The target, a DUF721 domain-containing protein from Bacteroidia, poses a problem of mixed chemistry. Its largely helical site sets hydrophobic side chains among charged and polar ones, so a binder must cover greasy surface without stranding groups that need water or a hydrogen-bond partner. Every structure and binding change described here is a computational prediction, not an observation.

Target sequence: MAGTNERKLGDLIKEFIRNHRLEDKITETRIMSSWEKVMGSSIALYTDHISIRKRTLIVKLRSSVLRNELHYAKKKIIRMINEELGTEAIDEVDFR

Starting nanobody: QVQLQESGGGLVQAGGSLRLSCAASGTTLSDKYVGWYRQAPGKERELVAGIFSSSSAIYADSVKSRFTISRDNAKNTVYLQMNSLKPEDTAVYYCAAQRLVGGYSEYWGQGTQVTVSS

A model of the two together, with the target as the first chain:
Amino acid sequence: MAGTNERKLGDLIKEFIRNHRLEDKITETRIMSSWEKVMGSSIALYTDHISIRKRTLIVKLRSSVLRNELHYAKKKIIRMINEELGTEAIDEVDFR
Amino acid sequence: QVQLQESGGGLVQAGGSLRLSCAASGTTLSDKYVGWYRQAPGKERELVAGIFSSSSAIYADSVKSRFTISRDNAKNTVYLQMNSLKPEDTAVYYCAAQRLVGGYSEYWGQGTQVTVSS
């Protein structure tokens, strides 16, 4: 009852700022975890770096053979990563 | 239900050879990525070699030219031929199988010990 649903304006502003910055980081963190879920821990061991830039999933792999094998599966990777994220987060993948 | 069984490990003199086998039941390896991994005491698990359904292979730099991964789809088995063995190759060797993409599960064997004496 007196456990009020109202917040101080300053708290609401701080929470908004924090959530916006956390959501950005959570999205990138979700991409990394989604990559591991989609590809499995065995393939994730070859991944030196993963990030998103302009709706492109950029994946640095330590093996050129792996890059070549995954090149032919890009459409499936895009579909499954977006499914894991629950949104159309990427529309391209770049294996480096 | 799915089982991967490694075999072929053992004790061998430096410079010697061993062939490891990874036989699968409950799943078909011909459409899977299959990797061999190893872990020595106190060290992280590391890739040794992997083979794709295309039969293309990848190798760790430390074993390149000495080890060869291959598959026999009729026997549902993947092999690791290990030549010119060194004491630093001593480890428990594991095989693991998964779909290359969309494998929400991966299967691991129990491991086989390889010991290379100097």

Numbering is sequential along each chain, not by an antibody scheme. Each mutant is built on and compared with the current lead, initially the starting nanobody.

## Position 103

What happens on changing the binder's glycine 103 to isoleucine, in CDR3? The mutant ranks lower and is dropped. Gly103 makes a backbone hydrogen bond with target Val38, but the mutant cannot be placed reliably, so the cause is unclear.

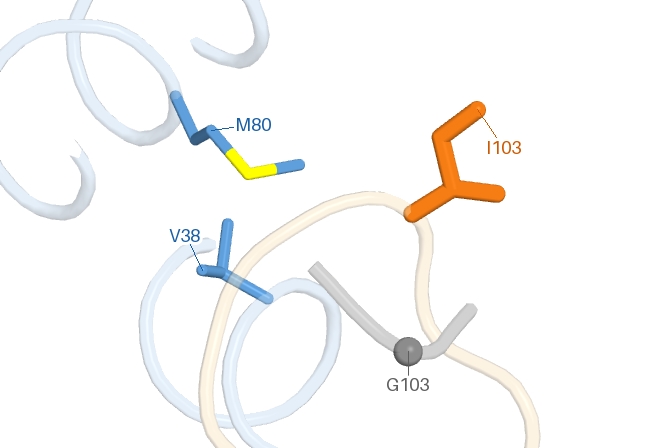
Glycine 103 to isoleucine, overlaid on the earlier pose, with the old residue gray, the new one orange and target Val38 and Met80 blue. Here and below, any dashes link polar atoms that lie close in one sampled model; the description keeps to bonds found in a majority of the models.

## Position 98

How does changing glutamine 98 to arginine in CDR3 fare? Predicted affinity increases, and this mutant becomes the current lead. Gln98 hydrogen-bonds to target Ser42 and the Met39 backbone. Arg98 bonds to the backbones of both Val38 and Met39 and rests against Met39. Its long chain and multiple donors probably suit these carbonyls. Meanwhile, binder Gly103 loses its bond to target Val38.

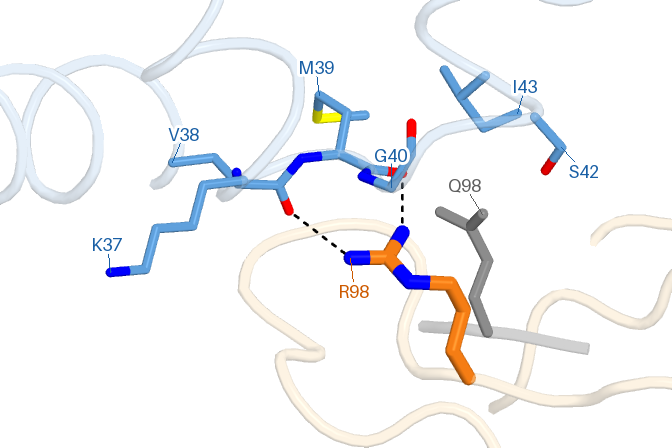
Glutamine 98 to arginine, near target Val38, Met39 and Ser42.

## Position 102

What about changing glycine 102 to glutamate, also in CDR3? Predicted binding is greatly reduced. Glu102 gains a salt bridge to target Lys76 but gives up glycine's backbone bond with target Val38. Hydrogen bonds from binder Arg98 to target Met39 and binder Val101 to target Lys76 also disappear, apparently outweighing the charge pair.

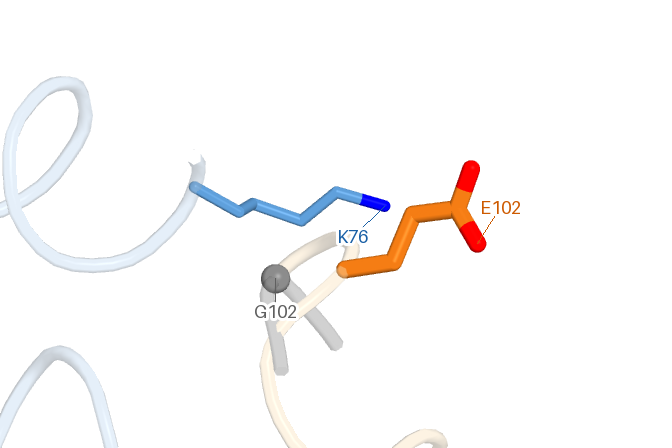
Glycine 102 to glutamate beside target Lys76, with the old binder overlaid on the new pose.

## Positions 58 and 102

What follows from changing isoleucine 58 to phenylalanine in CDR2, together with glycine 102 to aspartate? The mutant ranks lower. Phe58 keeps target Tyr46 and Val65 and adds Leu66. Asp102 only grazes the target, losing glycine's backbone bond, and binder Val101 again loses its bond to target Lys76. This suggests trouble in CDR3, though neither substitution is tested alone.

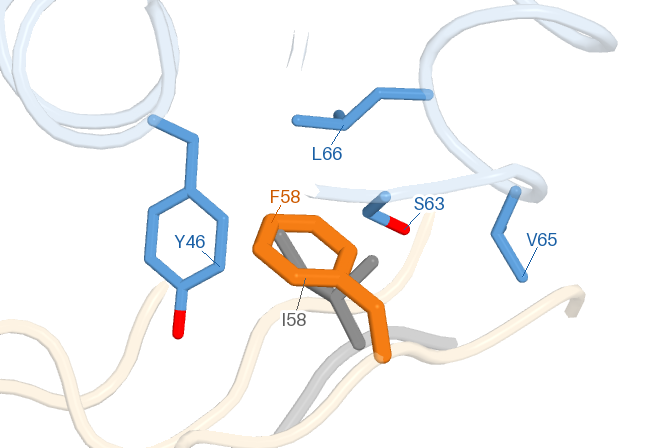
Isoleucine 58 to phenylalanine, near target Tyr46, Val65 and Leu66.

## Position 104

What does changing tyrosine 104 to tryptophan do in CDR3? Predicted affinity decreases. Both rings lie against target Lys37 and Met80, but only tyrosine hydrogen-bonds to target Glu84, so losing its hydroxyl is the likely cost.

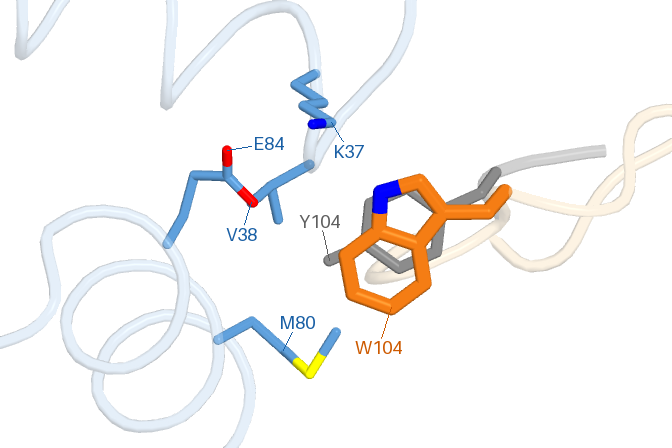
Tyrosine 104 to tryptophan, near target Lys37, Met80 and Glu84.

## Position 98

How does the binder respond to changing arginine 98 to tryptophan? It ranks far lower, with no dependable pose. A rigid, bulky ring probably cannot reproduce arginine's bonds to the target backbone at Val38 and Met39.

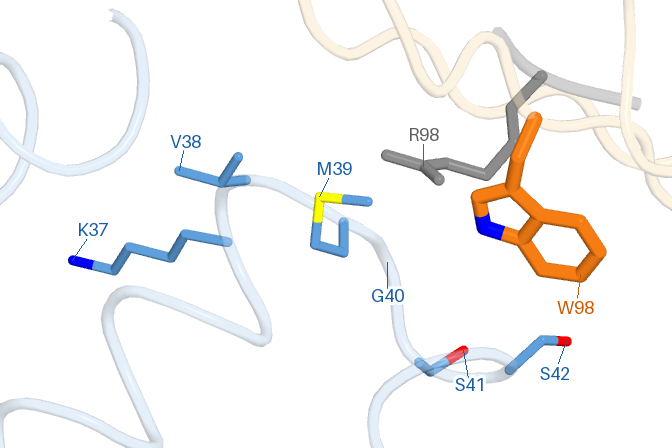
Arginine 98 to tryptophan, near target Val38 and Met39.

## Position 103

With Arg98 in the binder, what comes of changing glycine 103 to isoleucine? Predicted binding is improved, and the substitution is carried forward. Gly103 now only brushes target Val38, whereas Ile103 packs against Val38 and Met80. Binder Val101 also reaches Met80, although binder Tyr104 loses its contacts with target Lys37, Met80 and Glu84.

The same substitution ranks lower in the starting design. Plausibly, once Arg98 holds the Val38 backbone, position 103 is free to take a hydrophobic role.

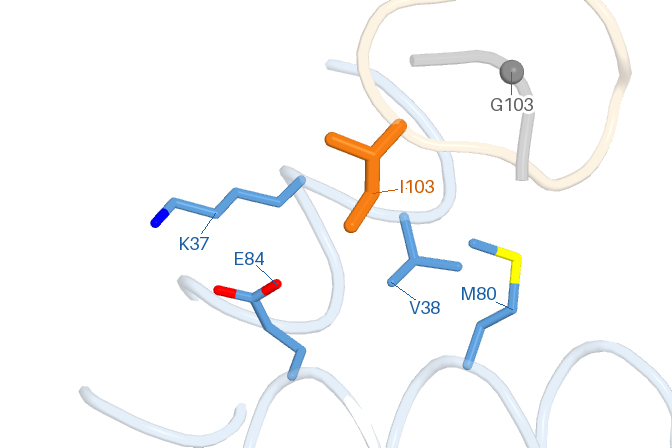
Glycine 103 to isoleucine near target Val38 and Met80, with the old binder overlaid on the new pose.

## Positions 33 and 99

What results from changing tyrosine 33 to methionine in CDR1 and arginine 99 to glutamate in CDR3? The mutant ranks higher and becomes the current lead. Tyr33's hydrogen bond to target Ser42 gives way to Met33 packing against target Ile43. Arg99 sits near the similarly charged target Lys76, while Glu99 makes no lasting contact. Better packing, less repulsion or both could be responsible.

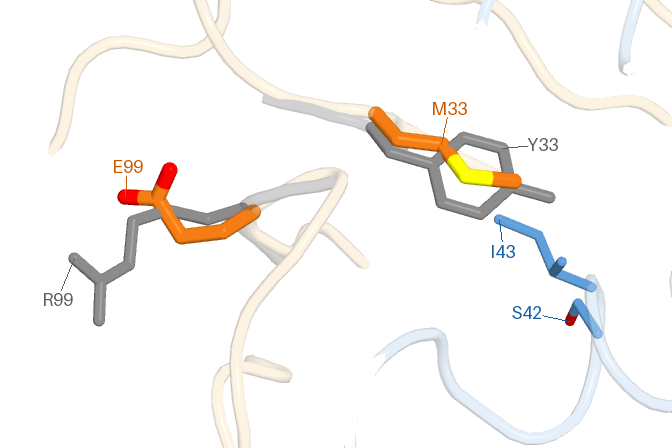
Tyrosine 33 to methionine and arginine 99 to glutamate, with target Ser42 and Ile43.

## Position 103

What is the effect of changing isoleucine 103 to proline? Predicted binding is reduced. Ile103 touches target Val38, Met80 and Glu84 in the current lead, while Pro103 keeps only Met80, probably because its compact ring has less reach.

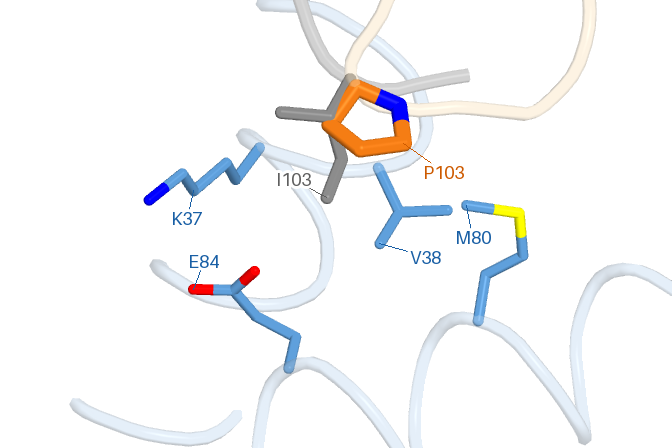
Isoleucine 103 to proline, near target Val38, Met80 and Glu84.

## Positions 102 and 103

How does changing glycine 102 to arginine combine with isoleucine 103 to phenylalanine? Predicted affinity decreases sharply. Arg102 meets target Met80 but loses glycine's backbone bond and brings positive charge near target Lys76. Phe103 keeps target Val38 and trades Met80 and Glu84 for Lys37. Binder Arg98 and Val101 lose hydrogen bonds too. Either substitution may contribute.

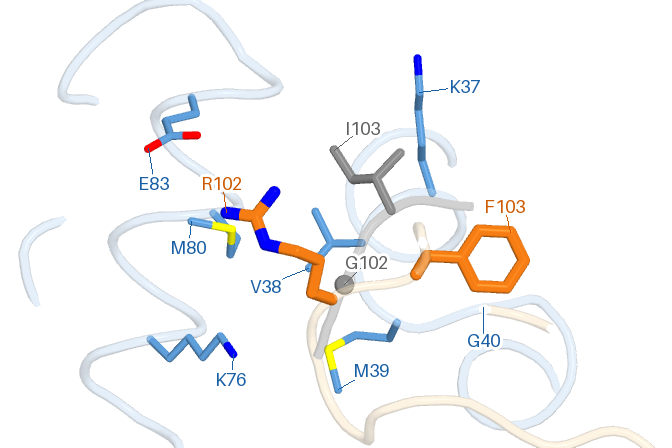
Glycine 102 to arginine and isoleucine 103 to phenylalanine, near target Lys37, Val38, Lys76 and Met80.

## Position 102

Where does changing glycine 102 to proline leave the design? It ranks far lower. Pro102 nestles against target Val38, Lys76 and Met80, and the backbone bond with Val38 passes to binder Ile103. However, binder Arg98 loses its hold on target Val38 and Met39, and binder Met33 leaves target Ile43. Proline's constrained backbone may rearrange the loop at their expense.

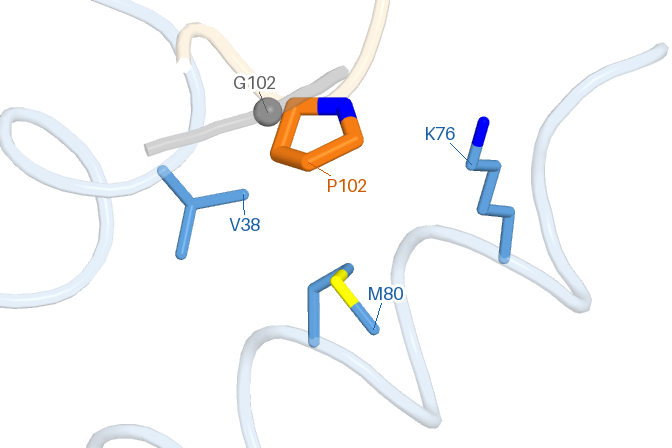
Glycine 102 to proline, near target Val38, Lys76 and Met80.

## Positions 52 and 56

What happens in CDR2 on changing phenylalanine 52 to isoleucine and serine 56 to glutamate? Predicted binding is much reduced, and the pose shifts. Phe52 covers target Val65, Leu66 and Glu69, whereas Ile52 meets Tyr46 and Val65. Glu56 bonds to target Ser63 in place of Glu69, and binder Ser54 also loses its Glu69 bond. Removing the ring or adding an acid near Glu69 could explain this.

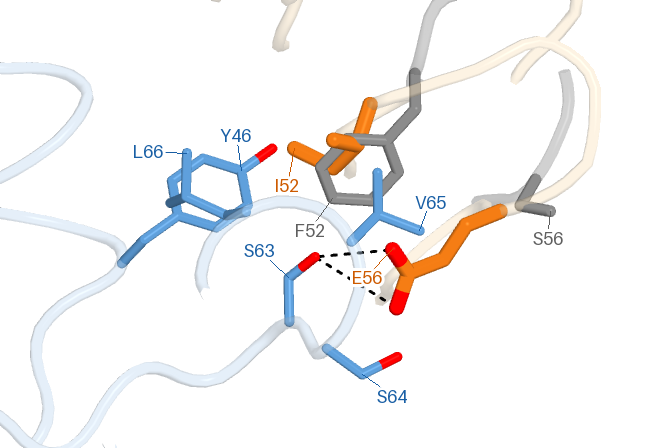
Phenylalanine 52 to isoleucine and serine 56 to glutamate near target Tyr46, Ser63 and Val65, with the old binder overlaid on the new pose.

## Positions 98 and 100

What about changing arginine 98 to lysine and leucine 100 to tyrosine in CDR3? The mutant ranks far lower. In the current lead, Arg98 bonds to the target's Val38 backbone and Leu100 touches target Leu70. Without a trustworthy pose or separate mutants, the loss cannot be assigned to either substitution.

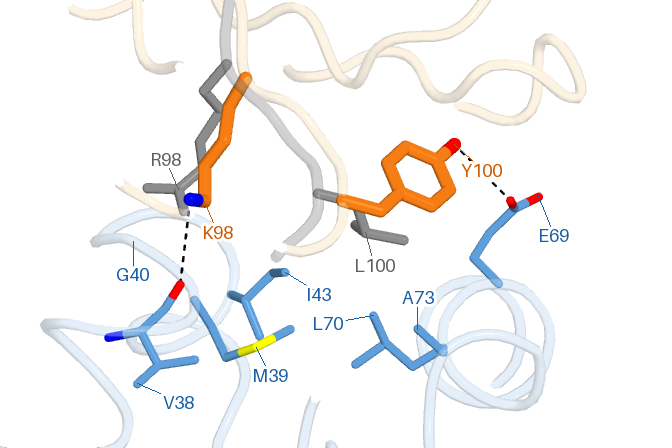
Arginine 98 to lysine and leucine 100 to tyrosine, near target Val38, Met39 and Leu70.

## Position 98

How does changing arginine 98 to leucine fare? Predicted affinity decreases steeply, and the pose is uncertain. Leucine's side chain cannot donate a hydrogen bond to target Val38, which may account for the drop.

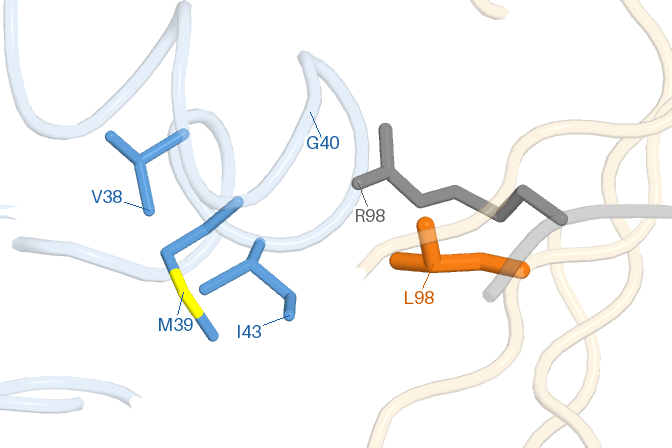
Arginine 98 to leucine, near target Val38 and Met39.

## Positions 58 and 98

What comes of changing isoleucine 58 to leucine while returning arginine 98 to glutamine? Predicted binding is strongly reduced. Leu58 keeps target Tyr46 but loses Val65. Gln98 bonds to target Met39 and Ser42 instead of Val38, and binder Glu106 gains a bond to target Ser41. The result fits the earlier preference for arginine, though Leu58 may share responsibility.

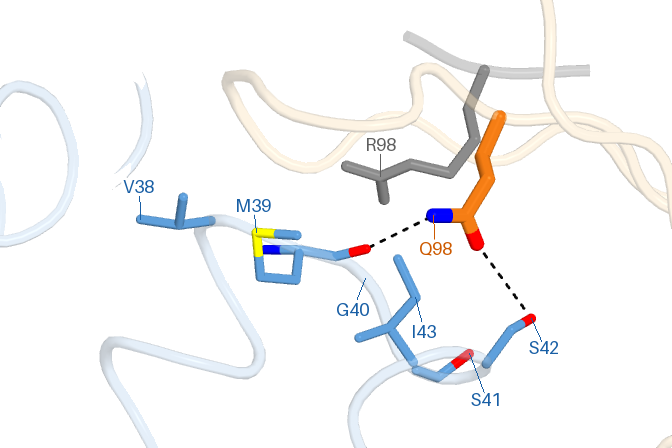
Arginine 98 to glutamine, near target Val38, Met39 and Ser42.

## Position 98

What does changing arginine 98 to tyrosine do? This mutant ranks far lower and cannot be positioned with confidence. Tyrosine can donate a hydrogen bond, but presumably lacks arginine's flexible reach toward the target backbone.

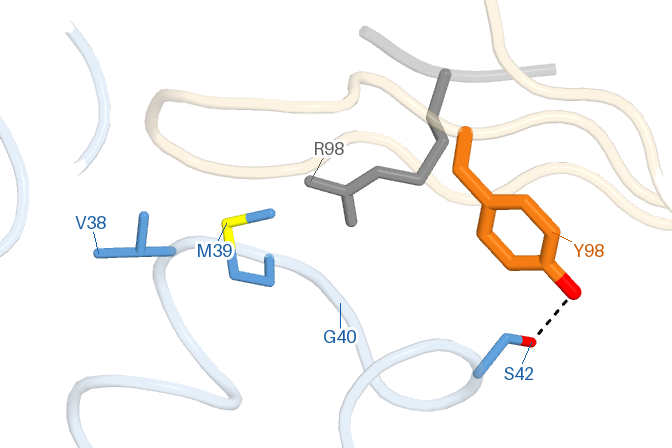
Arginine 98 to tyrosine, near target Val38, Met39 and Ser42.

## What this target wants

The best design carries tyrosine 33 to methionine, glutamine 98 to arginine, arginine 99 to glutamate and glycine 103 to isoleucine. It ranks far higher than the start, with moderate confidence in its predicted interface.

Final sequence: QVQLQESGGGLVQAGGSLRLSCAASGTTLSDKMVGWYRQAPGKERELVAGIFSSSSAIYADSVKSRFTISRDNAKNTVYLQMNSLKPEDTAVYYCAARELVGIYSEYWGQGTQVTVSS

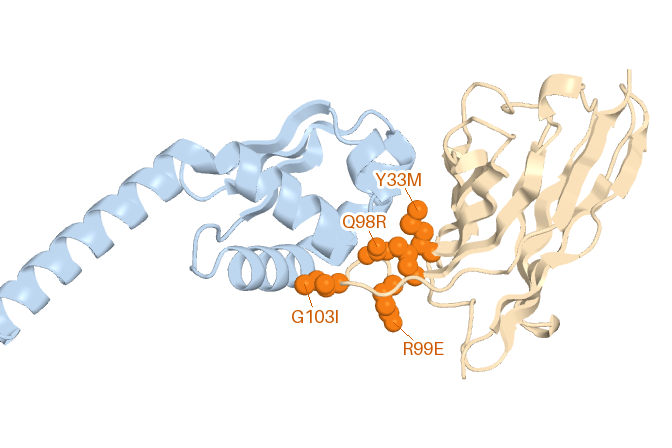
The final complex, with the target pale blue, the binder pale orange and side chains that differ from the start as orange spheres.

The predictions favor a CDR3 that hydrogen-bonds to the target's Val38 backbone through arginine at 98 and glycine at 102. Around these, hydrophobic Leu100, Val101 and Ile103 cover target Val38, Met39, Leu70, Ile77 and Met80, with Ile103 favored only once Arg98 is present. Binder Met33 and Glu99 are favored as a pair.

In CDR2, the predictions favor keeping hydrophobic Phe52 and Ile58 over target Tyr46, Val65 and Leu66, and the small hydroxyl side chains of Ser54 and Ser56 beside target Glu69. Framework Tyr37 and Leu47 meet target Ser42 and Tyr46.

They argue against replacing binder Arg98 or Gly102, against proline at 103 and, more tentatively, against positive charge near target Lys76 or negative charge near target Glu69. Even a new salt bridge appears to be a poor trade for the backbone hydrogen bonds at this site.